Student: The target is the putative phosphinothricin acetyltransferase YwnH from Neisseriaceae, possibly just one domain of it: MILSLATREELPEIVSIYNSTVASRQVTADLQPVTVAQREAWFQAHQRKNRPLYVLKDVSGCVIAWSSFSDYYPRAAYDRTAEISIYVHEQQRGKGLGRLVLTQMLERAPQLGIHKITAVIFAHNQPSLSLFEQFGFEQWGFLPQVCEWDNVLADIIILGKTV

The starting binder is this nanobody: EVQLVESGGGLVQAGGSLRLSCAASGFTISDYYGYWYRQAPGKEREWVAAITNRGSTNYADSVKGRFTISRDNSKNTVYLQMNSLKPEDTAVYYCNVNYIRGAEILQDYWGQGTQVTVSS

Folding the sequences together gives this model.
């Protein structure tokens, strides 16, 4: 299975995967599911060569995971640094798809002009932390109690890797 | 106070041109992605054009080749040049700016809209 650039027709499946993570409070700071219409601007922002949105599809052509490189910060001085996101559909977890996606993202990063990769992860998201650390990401930052939802304060870990 | 103000809308004959402006105040637009959306009566708002903070552009198929999104960071403004206008282009046009971090849209600002009416 190989990552391919997302098409607009795949956006509903991408949104469905994102929404499958919202209720767990493990992955995203969004508190409610998003709509496809709400993600149009986000999709268009990834129509840049050096900030792609990829999908992983099964043999039936169904989207089972997606990954993106986005700006670390939207200033030109930060162009060589990108934030990585990896989302695997809830029903497809435990099948090594996160490793497969991260492997391919790391292989592609240099060709995109990316020299540093950051991952912004809730401190309680141990599966994600473990995955990235196995690929040589290191803790570059810790942001205590910067996120609040449902009367819970959450910590953010920033993992980083030079590529 | 952060504000986006659209201007340049109006009534125009089919085949004519208009230039919409979206002036930002309270922040520097150069760091942001710019977008134009439109909403015709009784329809959902639809995306029209996008421009990145680095100047790359993309367009909806319905306007490709007729509309040009641009930016002038010295004037803190995003533009939409609309040529070869058709009655189907009649809508309220909205300016939107934001930036993206991971899976999230941040600093999502919208203008109040400007009416464009294209007569046949």

Where do they meet?

Tutor: The site centres on the target's helix from Ala37 to Ala45, with nearby loops and strands supplying Arg48, Arg75 and Glu83. All three binder CDRs and some framework residues take part. Numbering is sequential along each chain and follows no antibody scheme. Every structure and outcome here is computed, not measured.

Student: With the starting design as the reference, the first candidate has Y33D in CDR1 and N98E in CDR3. Tyr33 rests on target Ala45 and hydrogen-bonds to Arg48 and Asp71, while Asn98 grazes target Ala41. What happens?

Tutor: Predicted affinity falls, and no reliable pose emerges. Removing a ring and placing a carboxylate near target Asp71 could be unfavorable, but either mutation may be responsible.

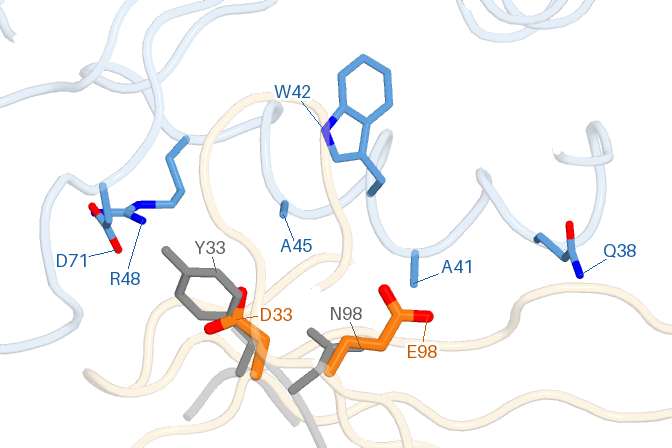
Y33D and N98E near target Ala41, Ala45, Arg48 and Asp71, with old side chains gray, new ones orange and target residues blue. Each close-up shows one of several predicted models, with close polar atoms joined by dashes; the text counts only contacts that most of the models share.

Student: What about Y35V with R101A? Tyr35 in CDR1 lies against target Ala41 and hydrogen-bonds to its backbone. Arg101 in CDR3 forms a salt bridge with target Glu83.

Tutor: This pair is predicted to diminish binding greatly, and the binder's placement becomes uncertain. Valine's side chain cannot make the hydrogen bond, nor alanine's the salt bridge, so both losses may count.

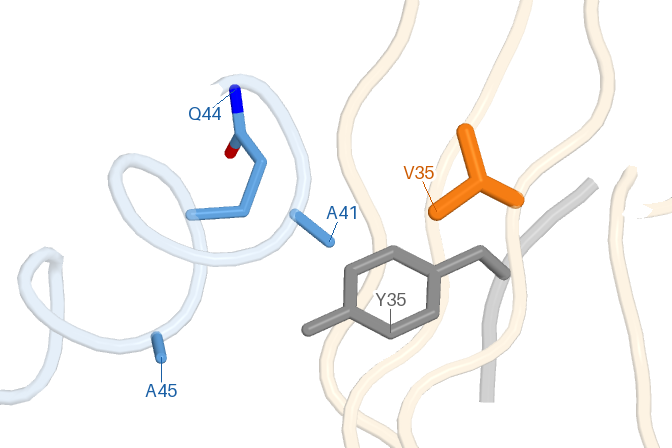
Y35V beside target Ala41, Gln44 and Ala45.

Student: And Y35W with I105T? That changes the same tyrosine, plus a CDR3 isoleucine leaning on target Trp42.

Tutor: It underperforms badly in silico, with no dependable pose. Tryptophan may be too bulky against the helix, and threonine offers Trp42 less nonpolar surface.

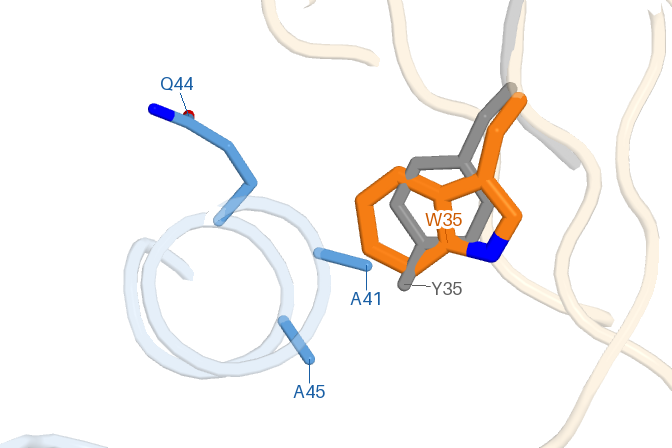
Y35W beside target Ala41, Gln44 and Ala45.

Student: Next are Y33F and I100T. Tyr33 has its hydrogen bonds to target Arg48 and Asp71, and Ile100 in CDR3 touches target Trp42 and Ala45.

Tutor: Predicted affinity rises, and this becomes the reference. Phe33 loses the hydrogen bonds but sits against target Ala45 and Arg48, while Thr100 keeps the Trp42 contact. The hydroxyl seems dispensable, perhaps because its partners are equally well served by water. Neither mutation can take the credit alone.

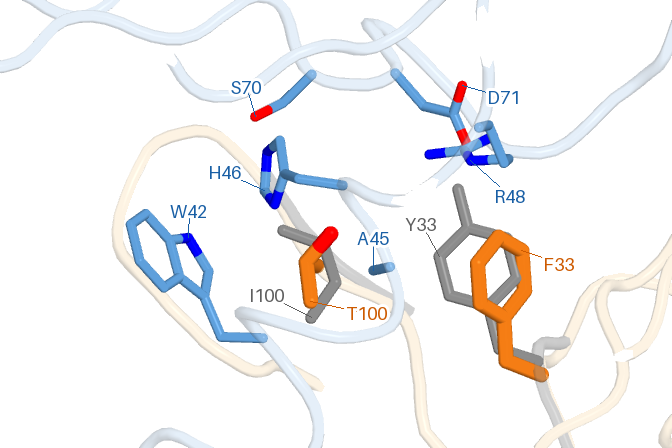
Y33F and I100T among target Trp42, Ala45, Arg48 and Asp71.

Student: How does Y35H fare alone, given the tyrosine's bond to the backbone of target Ala41?

Tutor: It underperforms in silico. His35 still touches Ala41 but loses the bond, plausibly because it is shorter. Binder Glu104 also ends up near target Asp30, a like charge.

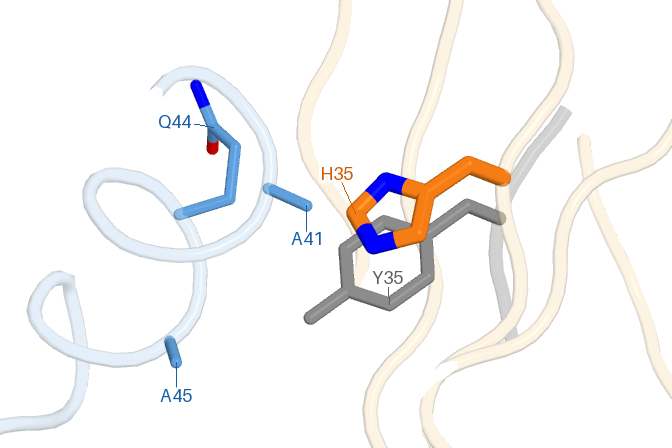
Y35H beside target Ala41, Gln44 and Ala45.

Student: Then S30R with R54I? Ser30 in CDR1 has no consistent partner, and Arg54 in CDR2 makes a salt bridge with target Asp79.

Tutor: The pair is predicted to boost binding, and both join the reference. Ile54 lies against target Arg48, and the binder shifts. Phe33 leaves Arg48 and gains target Ala41 and Trp42, and Tyr35 adds a hydrogen bond to the backbone of target Gln38. Binder Asp31 and Tyr37 lose their packing against target Arg75 and Glu40, respectively, and Arg30 sits near the similarly charged Arg75. A closer fit to the helix probably outweighs those costs.

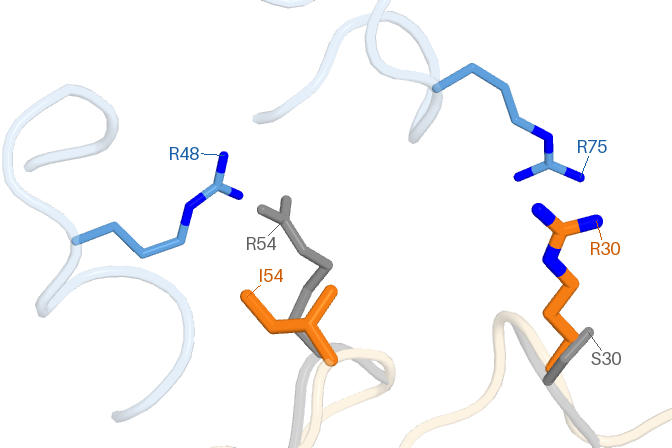
S30R and R54I near target Arg48 and Arg75, with the earlier binder overlaid on the new pose.

Student: What of I54R with L106G? Ile54 contacts target Arg48, while Leu106 in CDR3 has no lasting contact.

Tutor: Predicted affinity falls sharply. Arg54 regains the salt bridge to target Asp79 and touches Ala76, but the binder moves. Despite gains elsewhere, Phe33 loses target Ala41 and Trp42, and Tyr35 loses its bond to Gln38. The salt bridge may hold the binder in a poorer position.

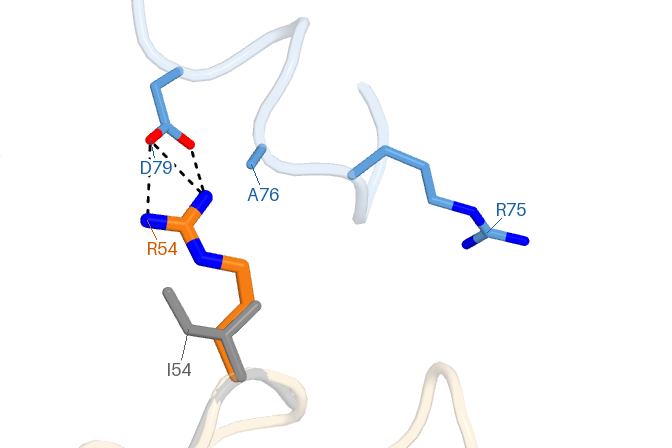
I54R near target Arg75, Ala76 and Asp79, with the earlier binder overlaid on the new pose.

Student: And I54R with N98I? Besides giving up the isoleucine on target Arg48, it replaces an asparagine that just brushes target Gln38.

Tutor: This underperforms by a wide margin in silico. Ile98 meets target Ala41, but Arg54 again pairs with target Asp79, and the same helix contacts disappear. The added nonpolar contact apparently cannot compensate.

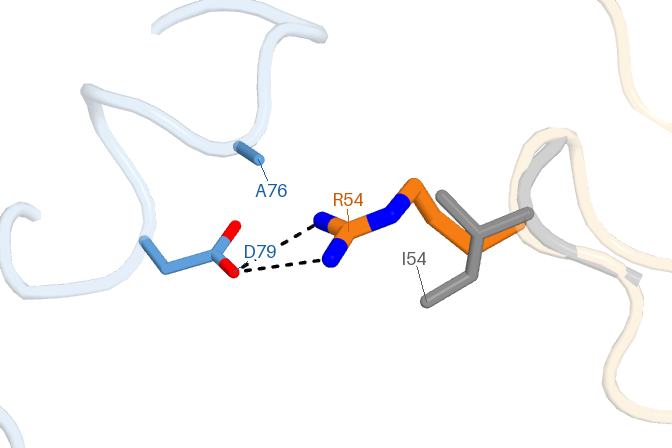
I54R near target Ala76 and Asp79, with the earlier binder overlaid on the new pose.

Student: Another candidate combines Y35H and Q107R. Tyr35 now nestles against target Gln38 and Ala41, bonding to both backbones. Gln107 in CDR3 has no regular partner.

Tutor: It is predicted to diminish binding. His35 retains only the packing against Ala41, and Arg107 finds no stable contact, so the lost tyrosine interactions are the likelier cause.

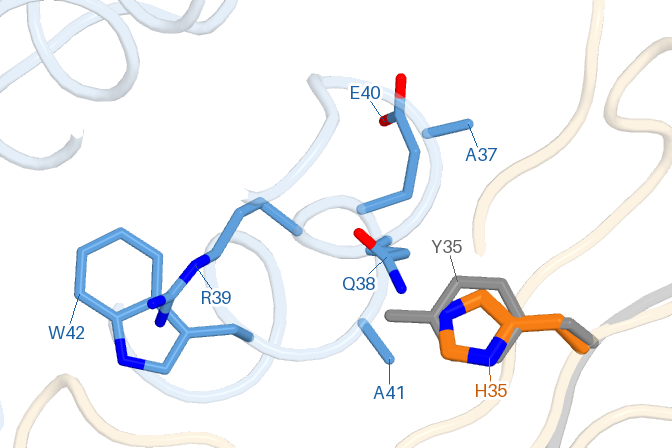
Y35H along the target helix from Ala37 to Trp42.

Student: Suppose Q107R, at that idle position, comes with I54R, replacing the isoleucine against target Arg48?

Tutor: There is a large fall in predicted affinity. Arg107 stays unengaged, Arg54 bridges to target Asp79, and Phe33 and Tyr35 lose the same helix contacts. I54R is not isolated here, but the same shift alongside three different mutations strongly implicates it.

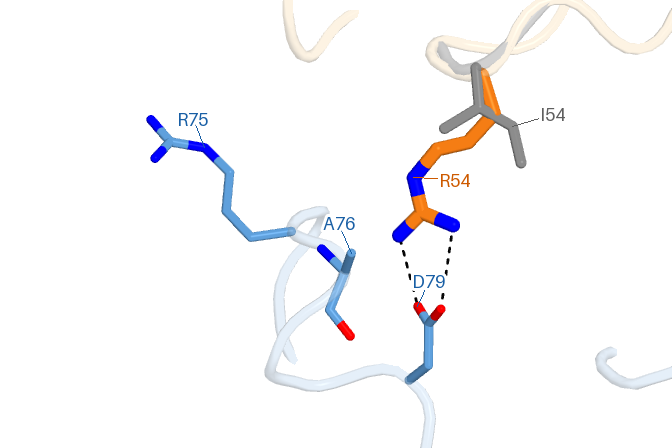
I54R beside target Arg75, Ala76 and Asp79, with the earlier binder overlaid on the new pose.

Student: How about N58H with T100E? Asn58 in CDR2 hydrogen-bonds to target Glu40 and touches Gln44, while Thr100 now only skims target Trp42.

Tutor: The candidate underperforms severely in silico and cannot be placed with confidence. Histidine may not reproduce asparagine's bonding geometry, and burying glutamate beside Trp42 could be costly.

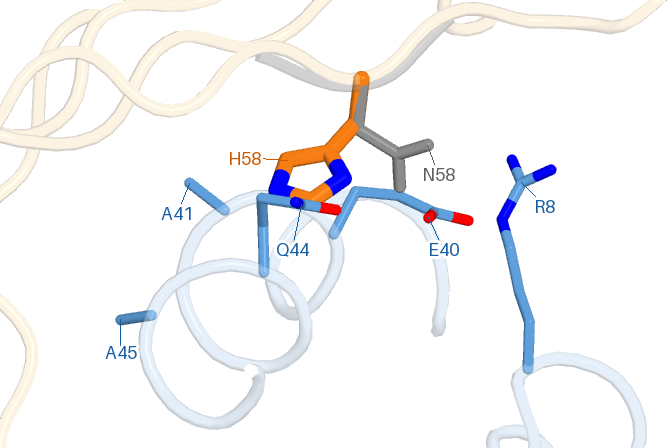
N58H near target Arg8, Glu40 and Gln44, with the candidate overlaid on the reference pose.

Student: And Y35F with R101K? These are the residues bonded to the target's helix backbone and to its Glu83.

Tutor: Predicted affinity falls steeply, leaving no trustworthy pose. Both mutations look conservative, yet phenylalanine lacks the bonding hydroxyl, and lysine keeps the charge without arginine's reach or flat guanidinium group. Either difference could matter.

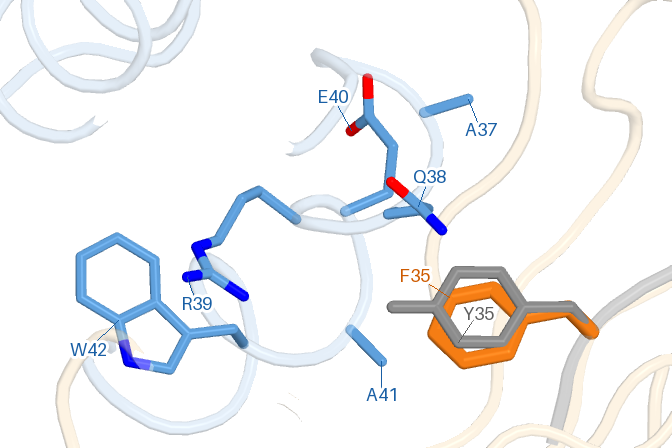
Y35F along target Ala37 to Trp42, with the candidate overlaid on the reference pose.

Student: What does Y35H do alone in this reference, where the tyrosine holds both target Gln38 and Ala41?

Tutor: It is predicted to diminish binding substantially. His35 touches Ala41 and even bonds to its backbone, but loses Gln38. Binder Asn58 also loses a bond to target Glu40, although Ala103 gains target Trp66. Histidine seems unable to span the helical turn as tyrosine does. The contacts do not clearly explain why the drop is milder with Q107R present.

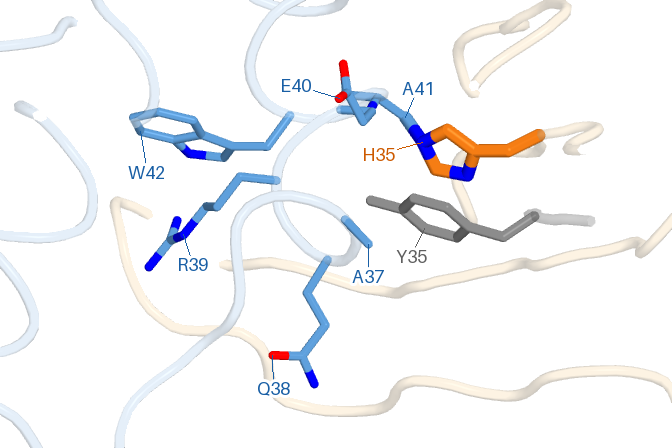
Y35H facing target Gln38, Glu40 and Ala41.

Student: Next is G34A, at a CDR1 glycine with no persistent target contact.

Tutor: It underperforms heavily in silico, and the pose is unresolved. Target contacts do not explain this. The added methyl may disturb the binder's own structure between Phe33 and Tyr35.

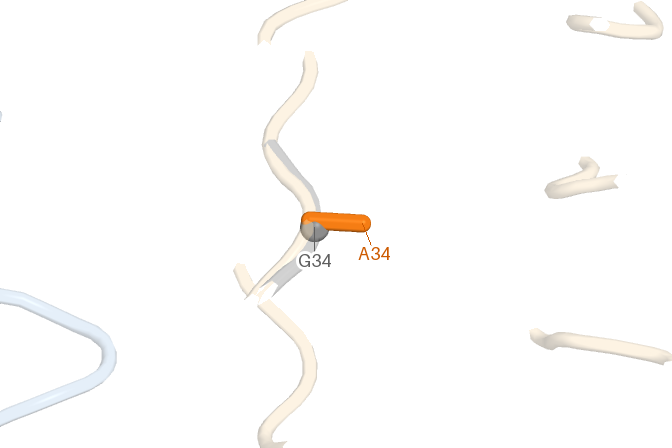
G34A overlaid on the reference pose, with no target residue close enough to show.

Student: What about L106G alone? That leucine also has no steady partner on the target.

Tutor: It outperforms the reference in silico and replaces it. Gly106 lightly touches target Asp30, and binder Ala103 gains target Trp66. Glycine's flexibility may let CDR3 settle more closely. This also points to I54R as the problem when the two are combined.

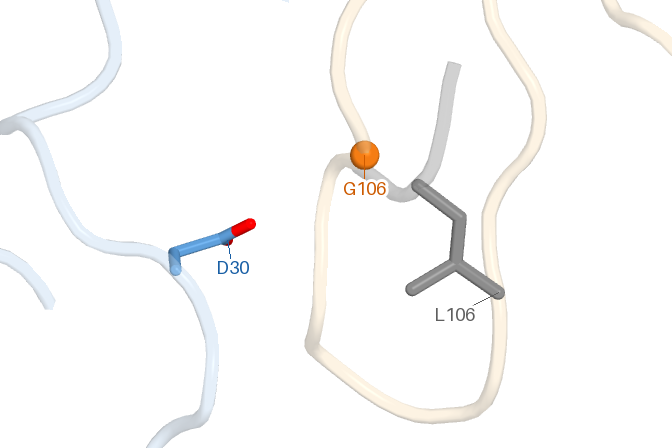
L106G near target Asp30.

Student: And G102N with I105Y? The backbone of Gly102 hydrogen-bonds to target Trp42. Ile105 bonds through its backbone to target Asp30 and fits among Val34, Gln38, Arg39 and Trp42.

Tutor: Predicted affinity falls a long way, and no convincing pose remains. Both replacements are larger, so they may crowd a snugly fitted loop.

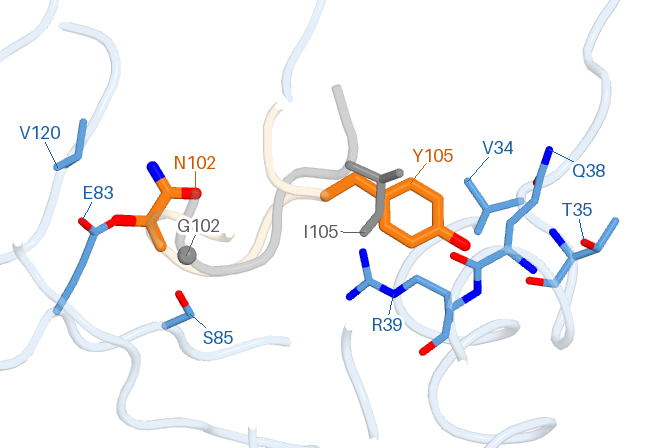
G102N and I105Y near target Val34, Gln38, Arg39, Glu83 and Ser85.

Student: Which design comes out best overall?

Tutor: The one carrying S30R, Y33F, R54I, I100T and L106G. It far outperforms the start in silico and has a confidently modelled interface. Its sequence is: EVQLVESGGGLVQAGGSLRLSCAASGFTIRDYFGYWYRQAPGKEREWVAAITNIGSTNYADSVKGRFTISRDNSKNTVYLQMNSLKPEDTAVYYCNVNYTRGAEIGQDYWGQGTQVTVSS

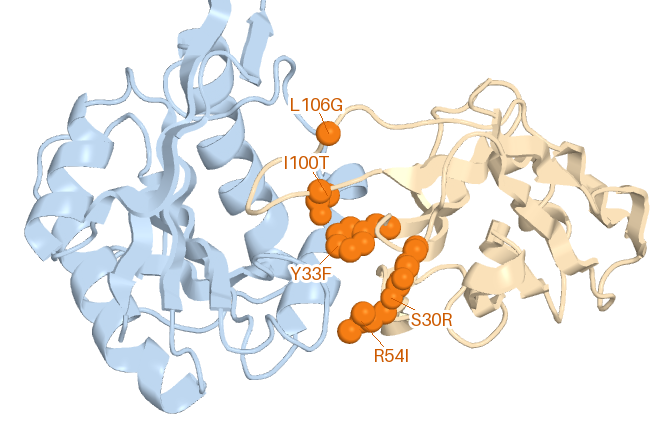
The final complex, with the target pale blue, the binder pale orange and side chains differing from the start as orange spheres.

Student: So what does this target want from a binder?

Tutor: The predictions favor a close fit to its helix. Binder Phe33 supplies a ring against target Ala41 and Trp42, Tyr35 a ring and hydroxyl for Gln38 and Ala41, and Asn58 a small polar partner for Glu40. At binder position 54, they favor nonpolar isoleucine over arginine, despite the lost salt bridge.

In CDR3, they favor glycine at 106 and keeping Arg101 for target Glu83, compact Gly102 beside target Trp42, and Ile105 in its niche, though evidence for those three comes only from paired mutations. They argue against replacing Tyr35 or enlarging Gly34 and, less certainly, against bulk at 102 and 105 or acidic side chains at 33, 98 and 100.